A minibinder for a Nonlabens deaminase, step by step

The starting design is a 71-residue minibinder that lies along the edge of a sheet in its target, 1-aminocyclopropane-1-carboxylate deaminase from Nonlabens. Structures and outcomes here are all computed, so each verdict on binding is a prediction from a model, not a measurement.

Target sequence: MKKEFNSFYNIPEGGTNDLAVKGTEEILTIKDKDYYDYICVAAGTGGTAAGIINSAAPHQKVLVFSALKGDFMFDEIAQYTDRENFMVFDENRFGGYAKSSDGLIKFMNGRFRESVTEQNPKGIPLEPIYTGKMMYRLEHLVKTGVISGETRILAIHTGGLQSVAGYNAMLEKKGKITLDYINEI

Starting binder: EPVTVDVSVDDDGNIVVTVTTPIDGFPTLNGVRWRALEQRTIIYATDDAVVVINVVVIEVTVTDDDDEEEE

In silico complex, binder last:
């Protein structure tokens, strides 16, 4: 069995990193490039962010919400692109959410419930390692005016929902509140 | 509202399939509005490998109504 799931760890030598860059270059549409000022992505590796950066229009800025320390993420992105229209936000600089917190989990549960509608009964679930932290921080930046209210923002939810069940188990073991939804893969 | 499929070939000769699934839902206003627009599945295929990338794209806007005092 040789399925390659999206786990890419590593490593530099690989065609896998190059393939992730090429695949992520196709995410943005022409309409996205014409309309949005900021494109937001949560990233665990530089290759994931670099494809979006390569495809963004020159006037757009890509906000990379990094699971790595910002200097390492910036350096990793720079291996794949000469573009400069991006900024890296690491988890320690924008709200102190390096670890799970009750505030983050309450935020994610509340936004999930708001996202469930008759037209979208599955809602928009987030996961707590990458996309939940990105959206929590992005909402803070917008609410505090660091990102102006006139800015047109597109956030890219890159998945990762398979981690929710294991994360909930950890939270229960610690006696903390949990996410109200489960990955439905 | 229909699912759309686009198939193209990039400059390297590799195949790109993009499947777009509309979502059409809005969350409730709460000072910052999220609008989930669609799910996009990118299938990037070379001679040796296939990479599948699934994303949901979400528009984020500020609503001014929370700042308009009713006083």
């Amino acid at each position: 069995m040789k399925k390659e799931f999206n786990s890419f760890y590593n490593i530099p030598e690989g065609g896998t990193n190059d393939l992730a860059v090429k695949g992520t270059e196709e995410i943005l549409t022409i309409k996205d490039k014409d309309y949005y000022d900021y494109i937001c992505v949560a990233a665990g590796t530089g290759g994931t962010a670099a494809g979006i950066i390569n495809s963004a229009a020159p006037h757009q800025k890509v906000l990379v919400f990094s699971a790595l320390k910002g200097d390492f993420m910036f350096d990793e992105i720079a291996q794949y692109t000469d573009r400069e229209n991006f900024m890296v936000f690491d988890e320690n600089r924008f709200g102190g959410y390096a670890k799970s917190s009750d505030g983050l989990i309450k935020f994610m549960n509340g936004r999930f419930r708001e996202s469930v509608t008759e037209q979208n009964p599955k809602g928009i679930p987030l996961e707590p390692i990458y996309t939940g932290k990105m959206m929590y921080r992005l909402e803070h930046l917008v609410k505090t005016g660091v990102i102006s209210g006139e800015t047109r923002i597109l956030a890219i939810h890159t998945g990762g929902l398979q981690s929710v069940a294991g994360y909930n188990a950890m939270l229960e073991k610690k006696g903390k509140i949990t996410l109200d939804y489960i990955n439905e893969i | 509202e229909p699912v759309t499929v686009d198939v193209s070939v990039d400059d390297d000769g590799n195949i790109v399939v993009t499947v777009t699934t509309p979502i059409d839902g809005f969350p409730t206003l709460n000072g910052v509005r999220w609008r989930a627009l669609e799910q996009r599945t990118i299938i990037y295929a070379t001679d040796d490998a296939v990479v599948v990338i699934n994303v949901v794209v979400i528009e984020v806007t500020v609503t001014d109504d929370d700042d308009e005092e009713e006083e």

The binder's fifth strand pairs with the target's strand from Ile153 to His157. Its fourth and fifth strands cover the helical stretch from target Leu19 to Ile27, and the fourth also reaches the helices bearing target Arg111 and Met135. Each step makes substitutions in the parent, the best design so far, and is compared with it.

Ile42, in the binder's fourth strand, packs against target Glu26 and Ile27. What does Ile42Gln do? Predicted affinity falls sharply. Glutamine touches Glu26 alone, and binder Ile53 also loses target Ile27. A polar amide probably disrupts the hydrophobic cluster around that isoleucine.

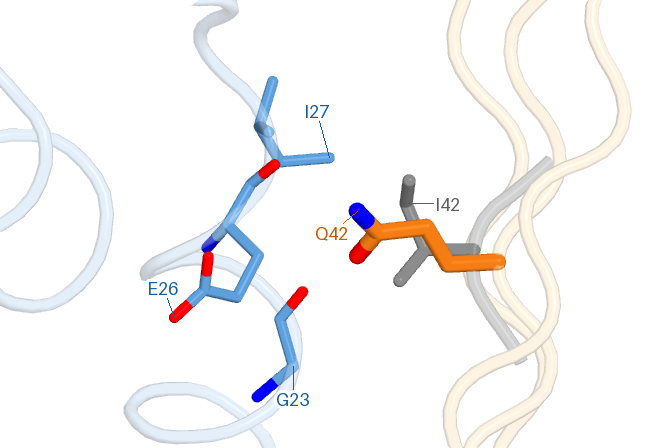
Ile42Gln beside target Gly23, Glu26 and Ile27, with the old side chain gray, the new one orange and target residues blue. Dashes in these pictures mark polar contacts in a single prediction; a bond that most other predictions lack is treated as absent in the text.

Binder Val16, in the second strand, rests on target Glu26, while Val56, in the fifth, pairs its backbone with target His157. How does Val16Arg/Val56Arg fare? It scores below the parent. Arg16 forms a salt bridge with Glu26, and Arg56 adds a hydrogen bond to the backbone of target Gly123, but binder Tyr44 loses target Gly23. The new bonds may not repay the cost of confining long, charged side chains.

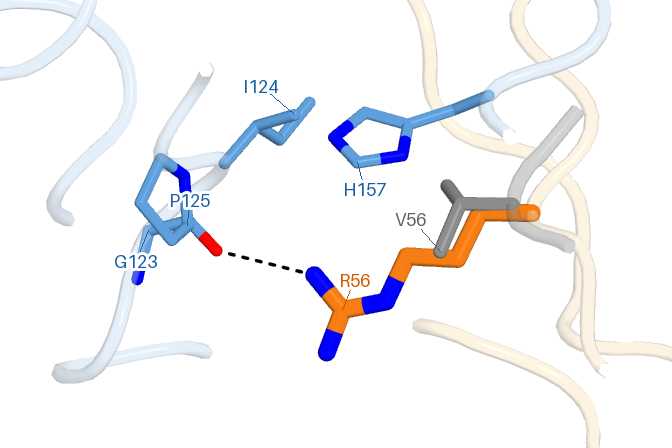
Val56Arg with target Gly123, Ile124, Pro125 and His157.

Binder Leu29, in the third strand, has no steady target contact, and Glu59, in the fifth, packs on and hydrogen-bonds to target Tyr36. What follows from Leu29Lys/Glu59Gln? Predicted affinity rises, and this design becomes the parent. Gln59 keeps the hydrogen bond without the charge, and Lys29 makes no steady contact. Nearby, binder Pro27 leaves target Glu114, while Thr28 engages target Arg111 and Glu114 and Phe26 meets target Gln119. Either this rearrangement or the acidic binder's reduced negative charge could help, and neither substitution can be credited alone.

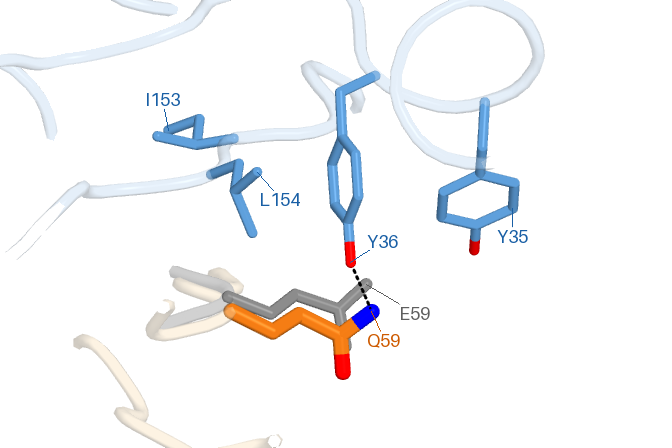
Glu59Gln with target Tyr35, Tyr36, Ile153 and Leu154.

Trp34, in the binder's fourth strand, spans target Phe107, Arg111, Ile124, Leu126 and Met135, and Val55, in the fifth, touches target Ile27, Ile156, His157 and Thr158. What is the effect of Trp34Phe/Val55Ala? The pair is predicted to impair binding. Phenylalanine misses Ile124 and Leu126, and alanine retains only Ile27. Both smaller side chains probably leave hydrophobic space unfilled.

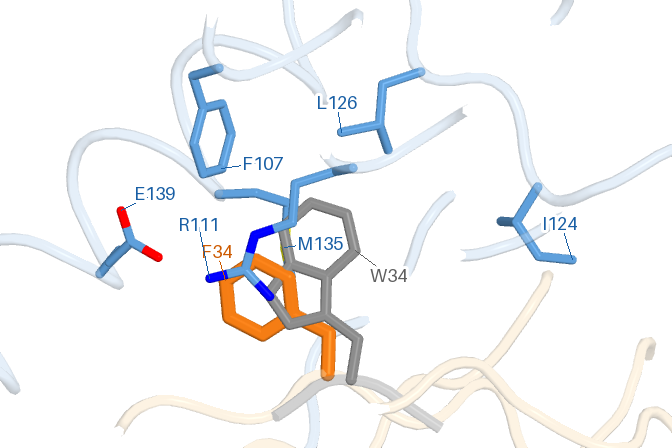
Trp34Phe with target Phe107, Arg111, Ile124, Leu126, Met135 and Glu139.

With binder Val16 against target Glu26 and Gln59 hydrogen-bonded to target Tyr36, how does Val16His/Gln59Met compare? It scores about level with the parent, which stays. His16 gains a hydrogen bond to Glu26, while Met59 trades its predecessor's bond for packing on Tyr36. Both sites may be tolerant, or the changes may cancel.

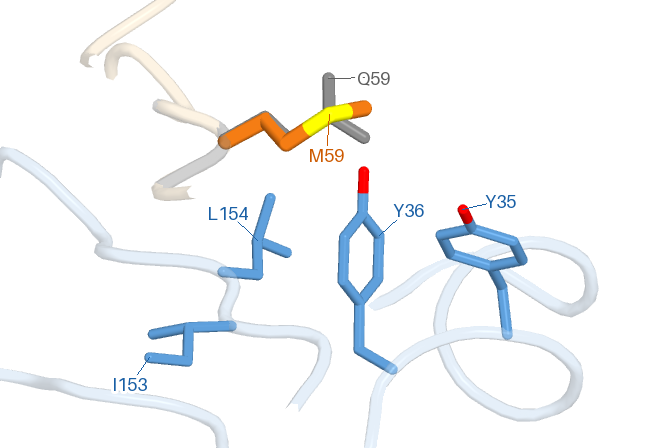
Gln59Met with target Tyr35, Tyr36, Ile153 and Leu154.

Binder Phe26, in the third strand, lies against target Gln119, and Trp34 fills the patch around target Phe107 and Met135. What comes of Phe26Tyr/Trp34His? Predicted affinity falls. Tyr26 shifts to target Thr117, and His34 holds only target Arg111 and Met135. As with phenylalanine, a smaller ring at 34 covers less of the patch, a plausible cause although it again comes with a second change.

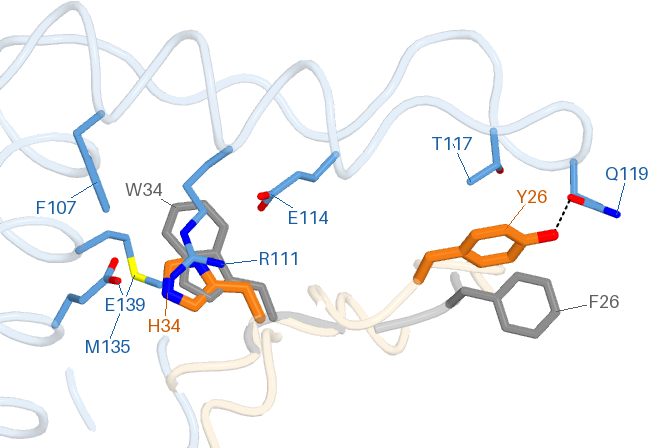
Trp34His and Phe26Tyr with target Phe107, Arg111, Glu114, Thr117, Gln119, Met135 and Glu139.

Ile23, in a binder loop, touches target Asn120. Ile58, in the fifth strand, packs on target Ile124 and His157 and pairs its backbone with Ala155. Where does Ile23Met/Ile58Thr land? It scores far below the parent. Met23 has no steady contact, and Thr58 keeps the pairing and hydrogen-bonds to His157 but gives up Ile124. Binder Thr28 and Val32 also lose their bonds to target Arg111, so lost hydrophobic packing may loosen this whole flank.

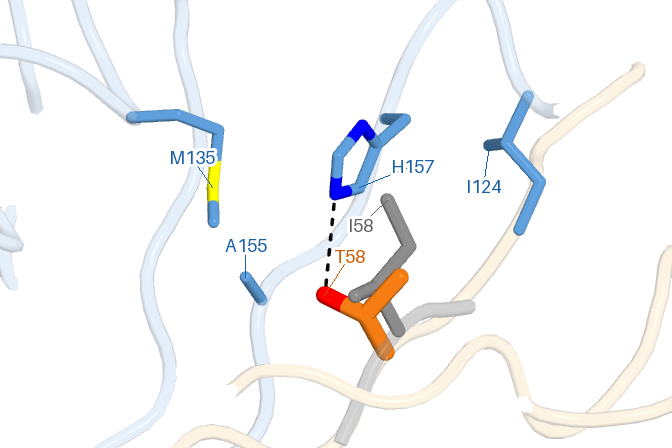
Ile58Thr with target Ile124, Met135, Ala155 and His157.

In the binder's fourth strand, Arg40 forms a salt bridge with target Asp32 and a hydrogen bond to the backbone of target Ile27, while Tyr44 covers target Leu19, Lys22 and Gly23. What happens with Arg40Lys/Tyr44Glu? Predicted affinity drops. Lysine keeps the backbone bond without the salt bridge, and glutamate only grazes the helix. Binder Glu38 also ends up near the like-charged Asp32. Lost charge pairing and lost aromatic cover could both contribute.

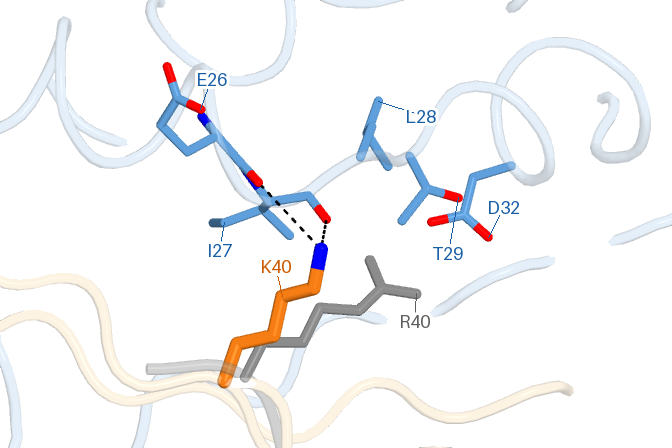
Arg40Lys with target Glu26, Ile27, Leu28, Thr29 and Asp32.

Binder Thr28, in the third strand, hydrogen-bonds to target Arg111 and touches Glu114 and Ser115, and Val16 sits on target Glu26. How does Val16Ser/Thr28Ile do? These substitutions are predicted to impair binding. Ser16 gains a hydrogen bond to Glu26, but Ile28 keeps only the packing, and binder Gln59 loses its bond to target Tyr36. Removing the hydroxyl that meets Arg111 is one possible cause.

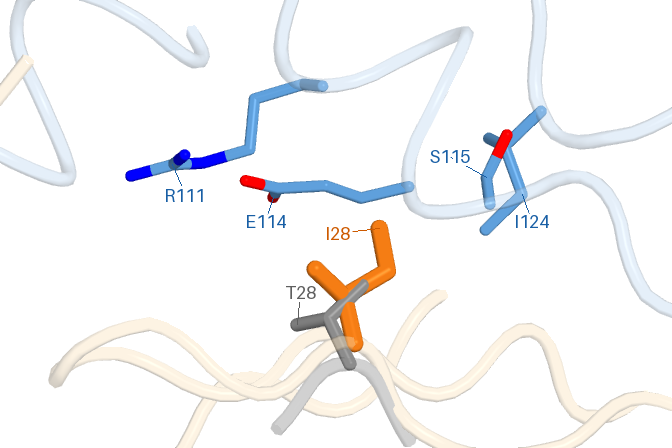
Thr28Ile with target Arg111, Glu114, Ser115 and Ile124.

Val32, in the binder's fourth strand, bonds through its backbone to target Arg111 and packs on target Glu139, Val142 and Lys143, while Ile23 touches target Asn120. What does Ile23Val/Val32Tyr bring? It scores below the parent. Val23 loses its contact, and Tyr32 leaves the valine's site, merely brushing target Glu114 and Ser115. Binder Thr28 also lets go of Arg111. The ring may be too bulky for that site.

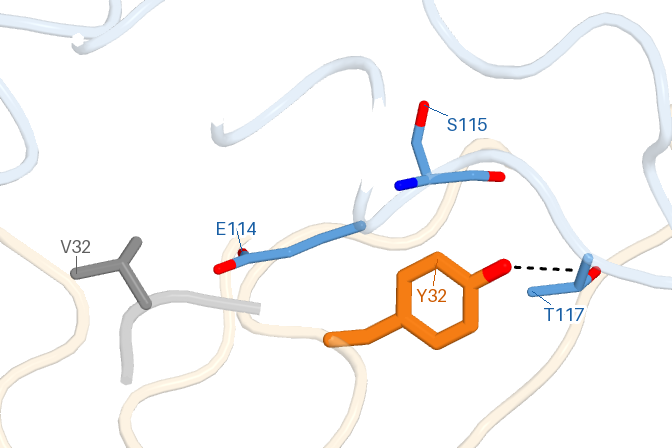
Val32Tyr with target Glu114, Ser115 and Thr117, the old binder laid onto the new pose.

Pro27, in the binder's third strand, makes no steady target contact in this parent. What does Pro27Ser do? Predicted affinity rises, and the serine is carried forward. Ser27 hydrogen-bonds to target Arg111, with backbone and side-chain groups both involved, and packs on target Ser115. Binder Lys29 now engages target Gly110 and Arg111, although Thr28 gives up its own bond and Ile23 and Phe26 lose contacts. Serine supplies a hydroxyl and a backbone NH that proline lacks, and its flexibility probably lets the strand settle against the helix.

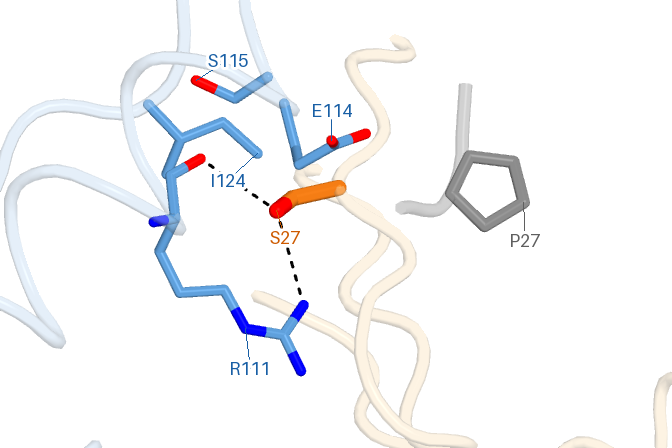
Pro27Ser with target Arg111, Glu114, Ser115 and Ile124, the old binder laid onto the new pose.

Binder Arg40 still links target Asp32 and the backbone of target Ile27. What is the result of Arg40Asn? The design scores below the parent. Asn40 makes no steady contact, and nothing else changes at the interface. This lone substitution suggests that arginine's reach and positive charge matter here.

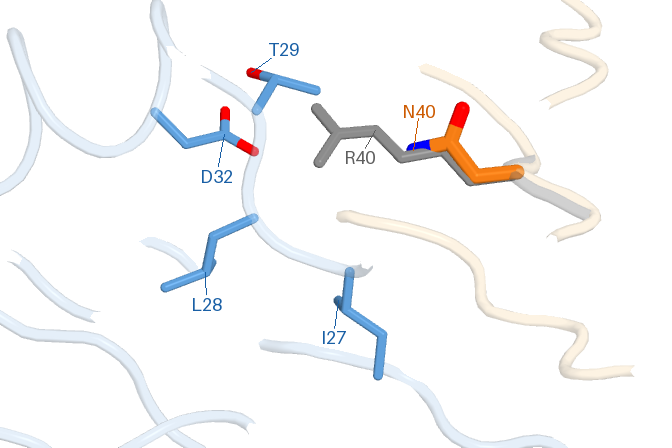
Arg40Asn with target Ile27, Leu28, Thr29 and Asp32.

Binder Ser27 bonds to target Arg111, and Val56 both pairs with and packs on target His157. How does Ser27Glu/Val56Ser compare? Predicted affinity falls. Glu27 makes only glancing contact with target Glu114, and binder Lys29 loses its backbone bond to Arg111. Ser56 keeps the pairing but not the packing. A longer, acidic side chain may fit poorly beside Glu114, though either substitution could be responsible.

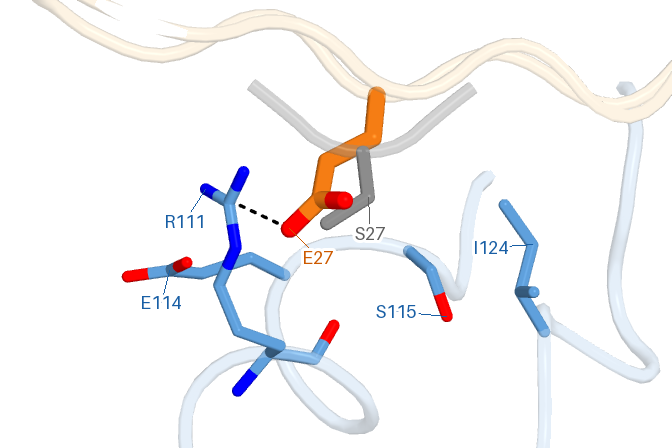
Ser27Glu with target Arg111, Glu114, Ser115 and Ile124.

Asp24, in the binder's third strand, has no steady contact, while Val32 bonds to target Arg111 and packs on target Glu139 and Lys143. What about Asp24Asn/Val32Ile? Predicted affinity holds about steady, and the parent is retained. Asn24 stays out of contact. Ile32 keeps the valine's contacts and adds target Val142, and binder Trp34 gains a bond to Glu139. The site seems to accept a slightly larger branched hydrophobe, with no clear benefit.

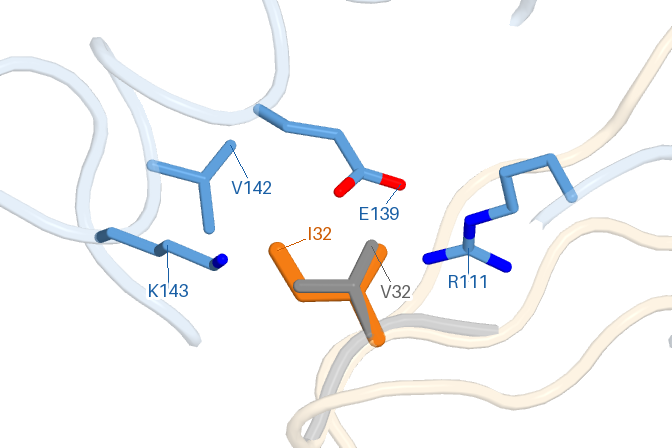
Val32Ile with target Arg111, Glu139, Val142 and Lys143.

Binder Val32 sits among target Arg111, Glu139 and Lys143, and Ala36, in the same strand, touches target Ile124. What follows from Val32Gln/Ala36Val? The pair is predicted to impair binding greatly. Val36 still touches Ile124, but Gln32 has no steady contact, and binder Ser27 loses its bond to the Arg111 backbone. Glutamine, like tyrosine, may be unable to hold this segment in place, although crowding by Val36 is also possible.

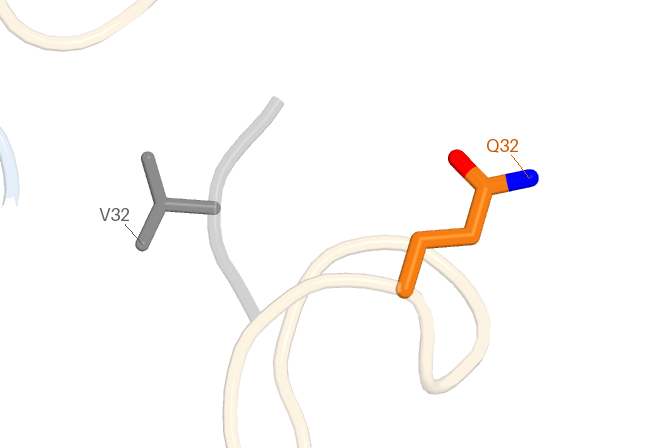
Val32Gln, with the old binder laid onto the new pose and no target residue near enough to draw.

Val57, in the binder's fifth strand, packs on target Leu154, and Val16 on target Glu26. Where does Val16His/Val57Trp come out? It scores far below the parent. Trp57 adds target Ile27, Leu28, Asp32 and Ile156, but His16 scarcely reaches the helix, binder Ile42 loses Glu26, and Ile53 loses target Thr24 and Ile27. Since His16 appeared earlier in a neutral pair, the likelier cause is tryptophan wedging the surfaces apart.

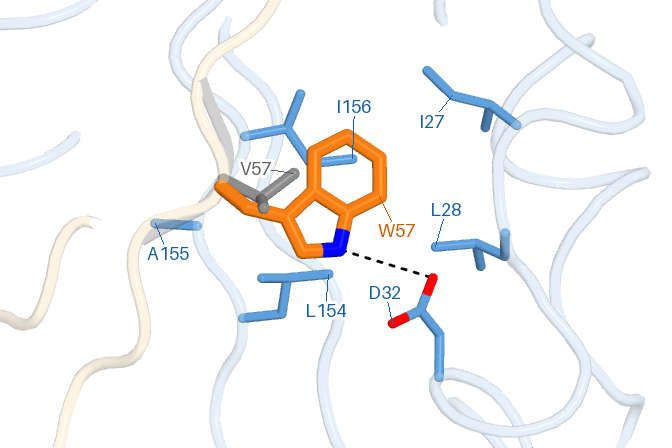
Val57Trp with target Ile27, Leu28, Asp32, Leu154, Ala155 and Ile156.

Given that binder Val16 packs on target Glu26, what does Val16Asn do? Predicted affinity is essentially unchanged, so the parent stays. Asn16 keeps the packing and adds a hydrogen bond to Glu26. Such a bond may simply replace one that water would provide.

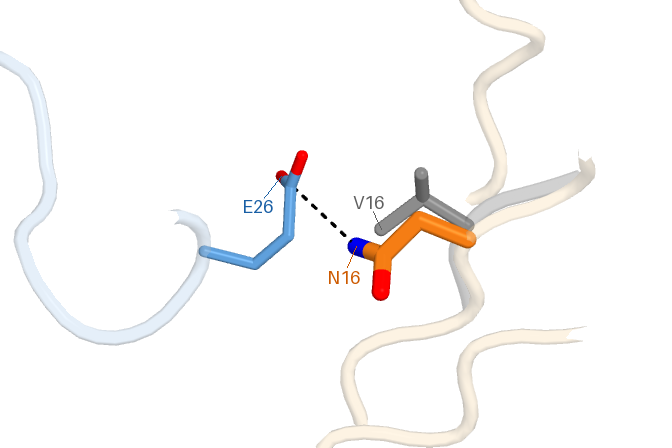
Val16Asn beside target Glu26.

Binder Arg40 holds target Asp32 and the Ile27 backbone, and Val55 packs on target Ile27, Ile156 and Thr158. How does Arg40Ala/Val55Thr fare? Predicted affinity declines. Ala40 loses contact, Thr55 misses Thr158, and binder Ile53 loses Ile27. Removing the arginine could suffice, as Arg40Asn suggests, and a hydroxyl among hydrophobic neighbors may add to the cost.

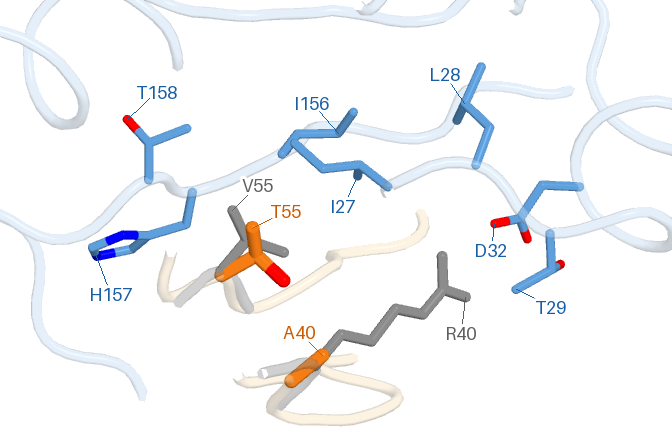
Val55Thr and Arg40Ala with target Ile27, Leu28, Thr29, Asp32, Ile156, His157 and Thr158.

The best design overall carries Pro27Ser/Leu29Lys/Glu59Gln. It scores far above the starting design, and its interface is predicted with confidence.

Final binder: EPVTVDVSVDDDGNIVVTVTTPIDGFSTKNGVRWRALEQRTIIYATDDAVVVINVVVIQVTVTDDDDEEEE

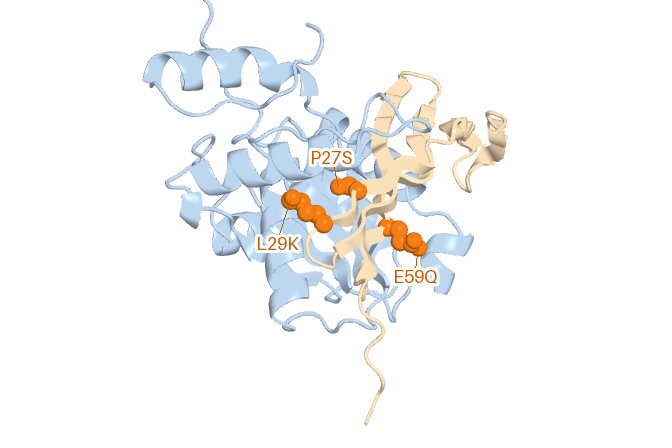
The final complex, with the target pale blue, the binder pale orange and the side chains that differ from the start as orange spheres.

Against this target, the predictions favor a binder strand paired with target Ile153 to His157 through binder positions 56, 58 and 60, with compact hydrophobic side chains at 55, 57 and 58. They favor Ile42, Ile53 and Tyr44 over the helical stretch ending at target Ile27, a long cationic Arg40 reaching target Asp32, and a large Trp34 across the patch at target Phe107 and Met135. Near target Arg111, they favor a small hydrogen-bonding serine at binder position 27 and valine or isoleucine at 32. Lys29 and Gln59 are favored as a pair, while position 16 accepts valine or asparagine alike. The evidence is most direct at 16, 27, 40 and 42, which were changed singly.

The predictions argue against polar replacements in the hydrophobic clusters, smaller rings at 34, a shortened side chain at 40, glutamate at 27, tyrosine or glutamine at 32, and bulk at 57. Above all, they discourage adding contacts at the expense of the packing around target Ile27 or the hydrogen bonds to target Arg111.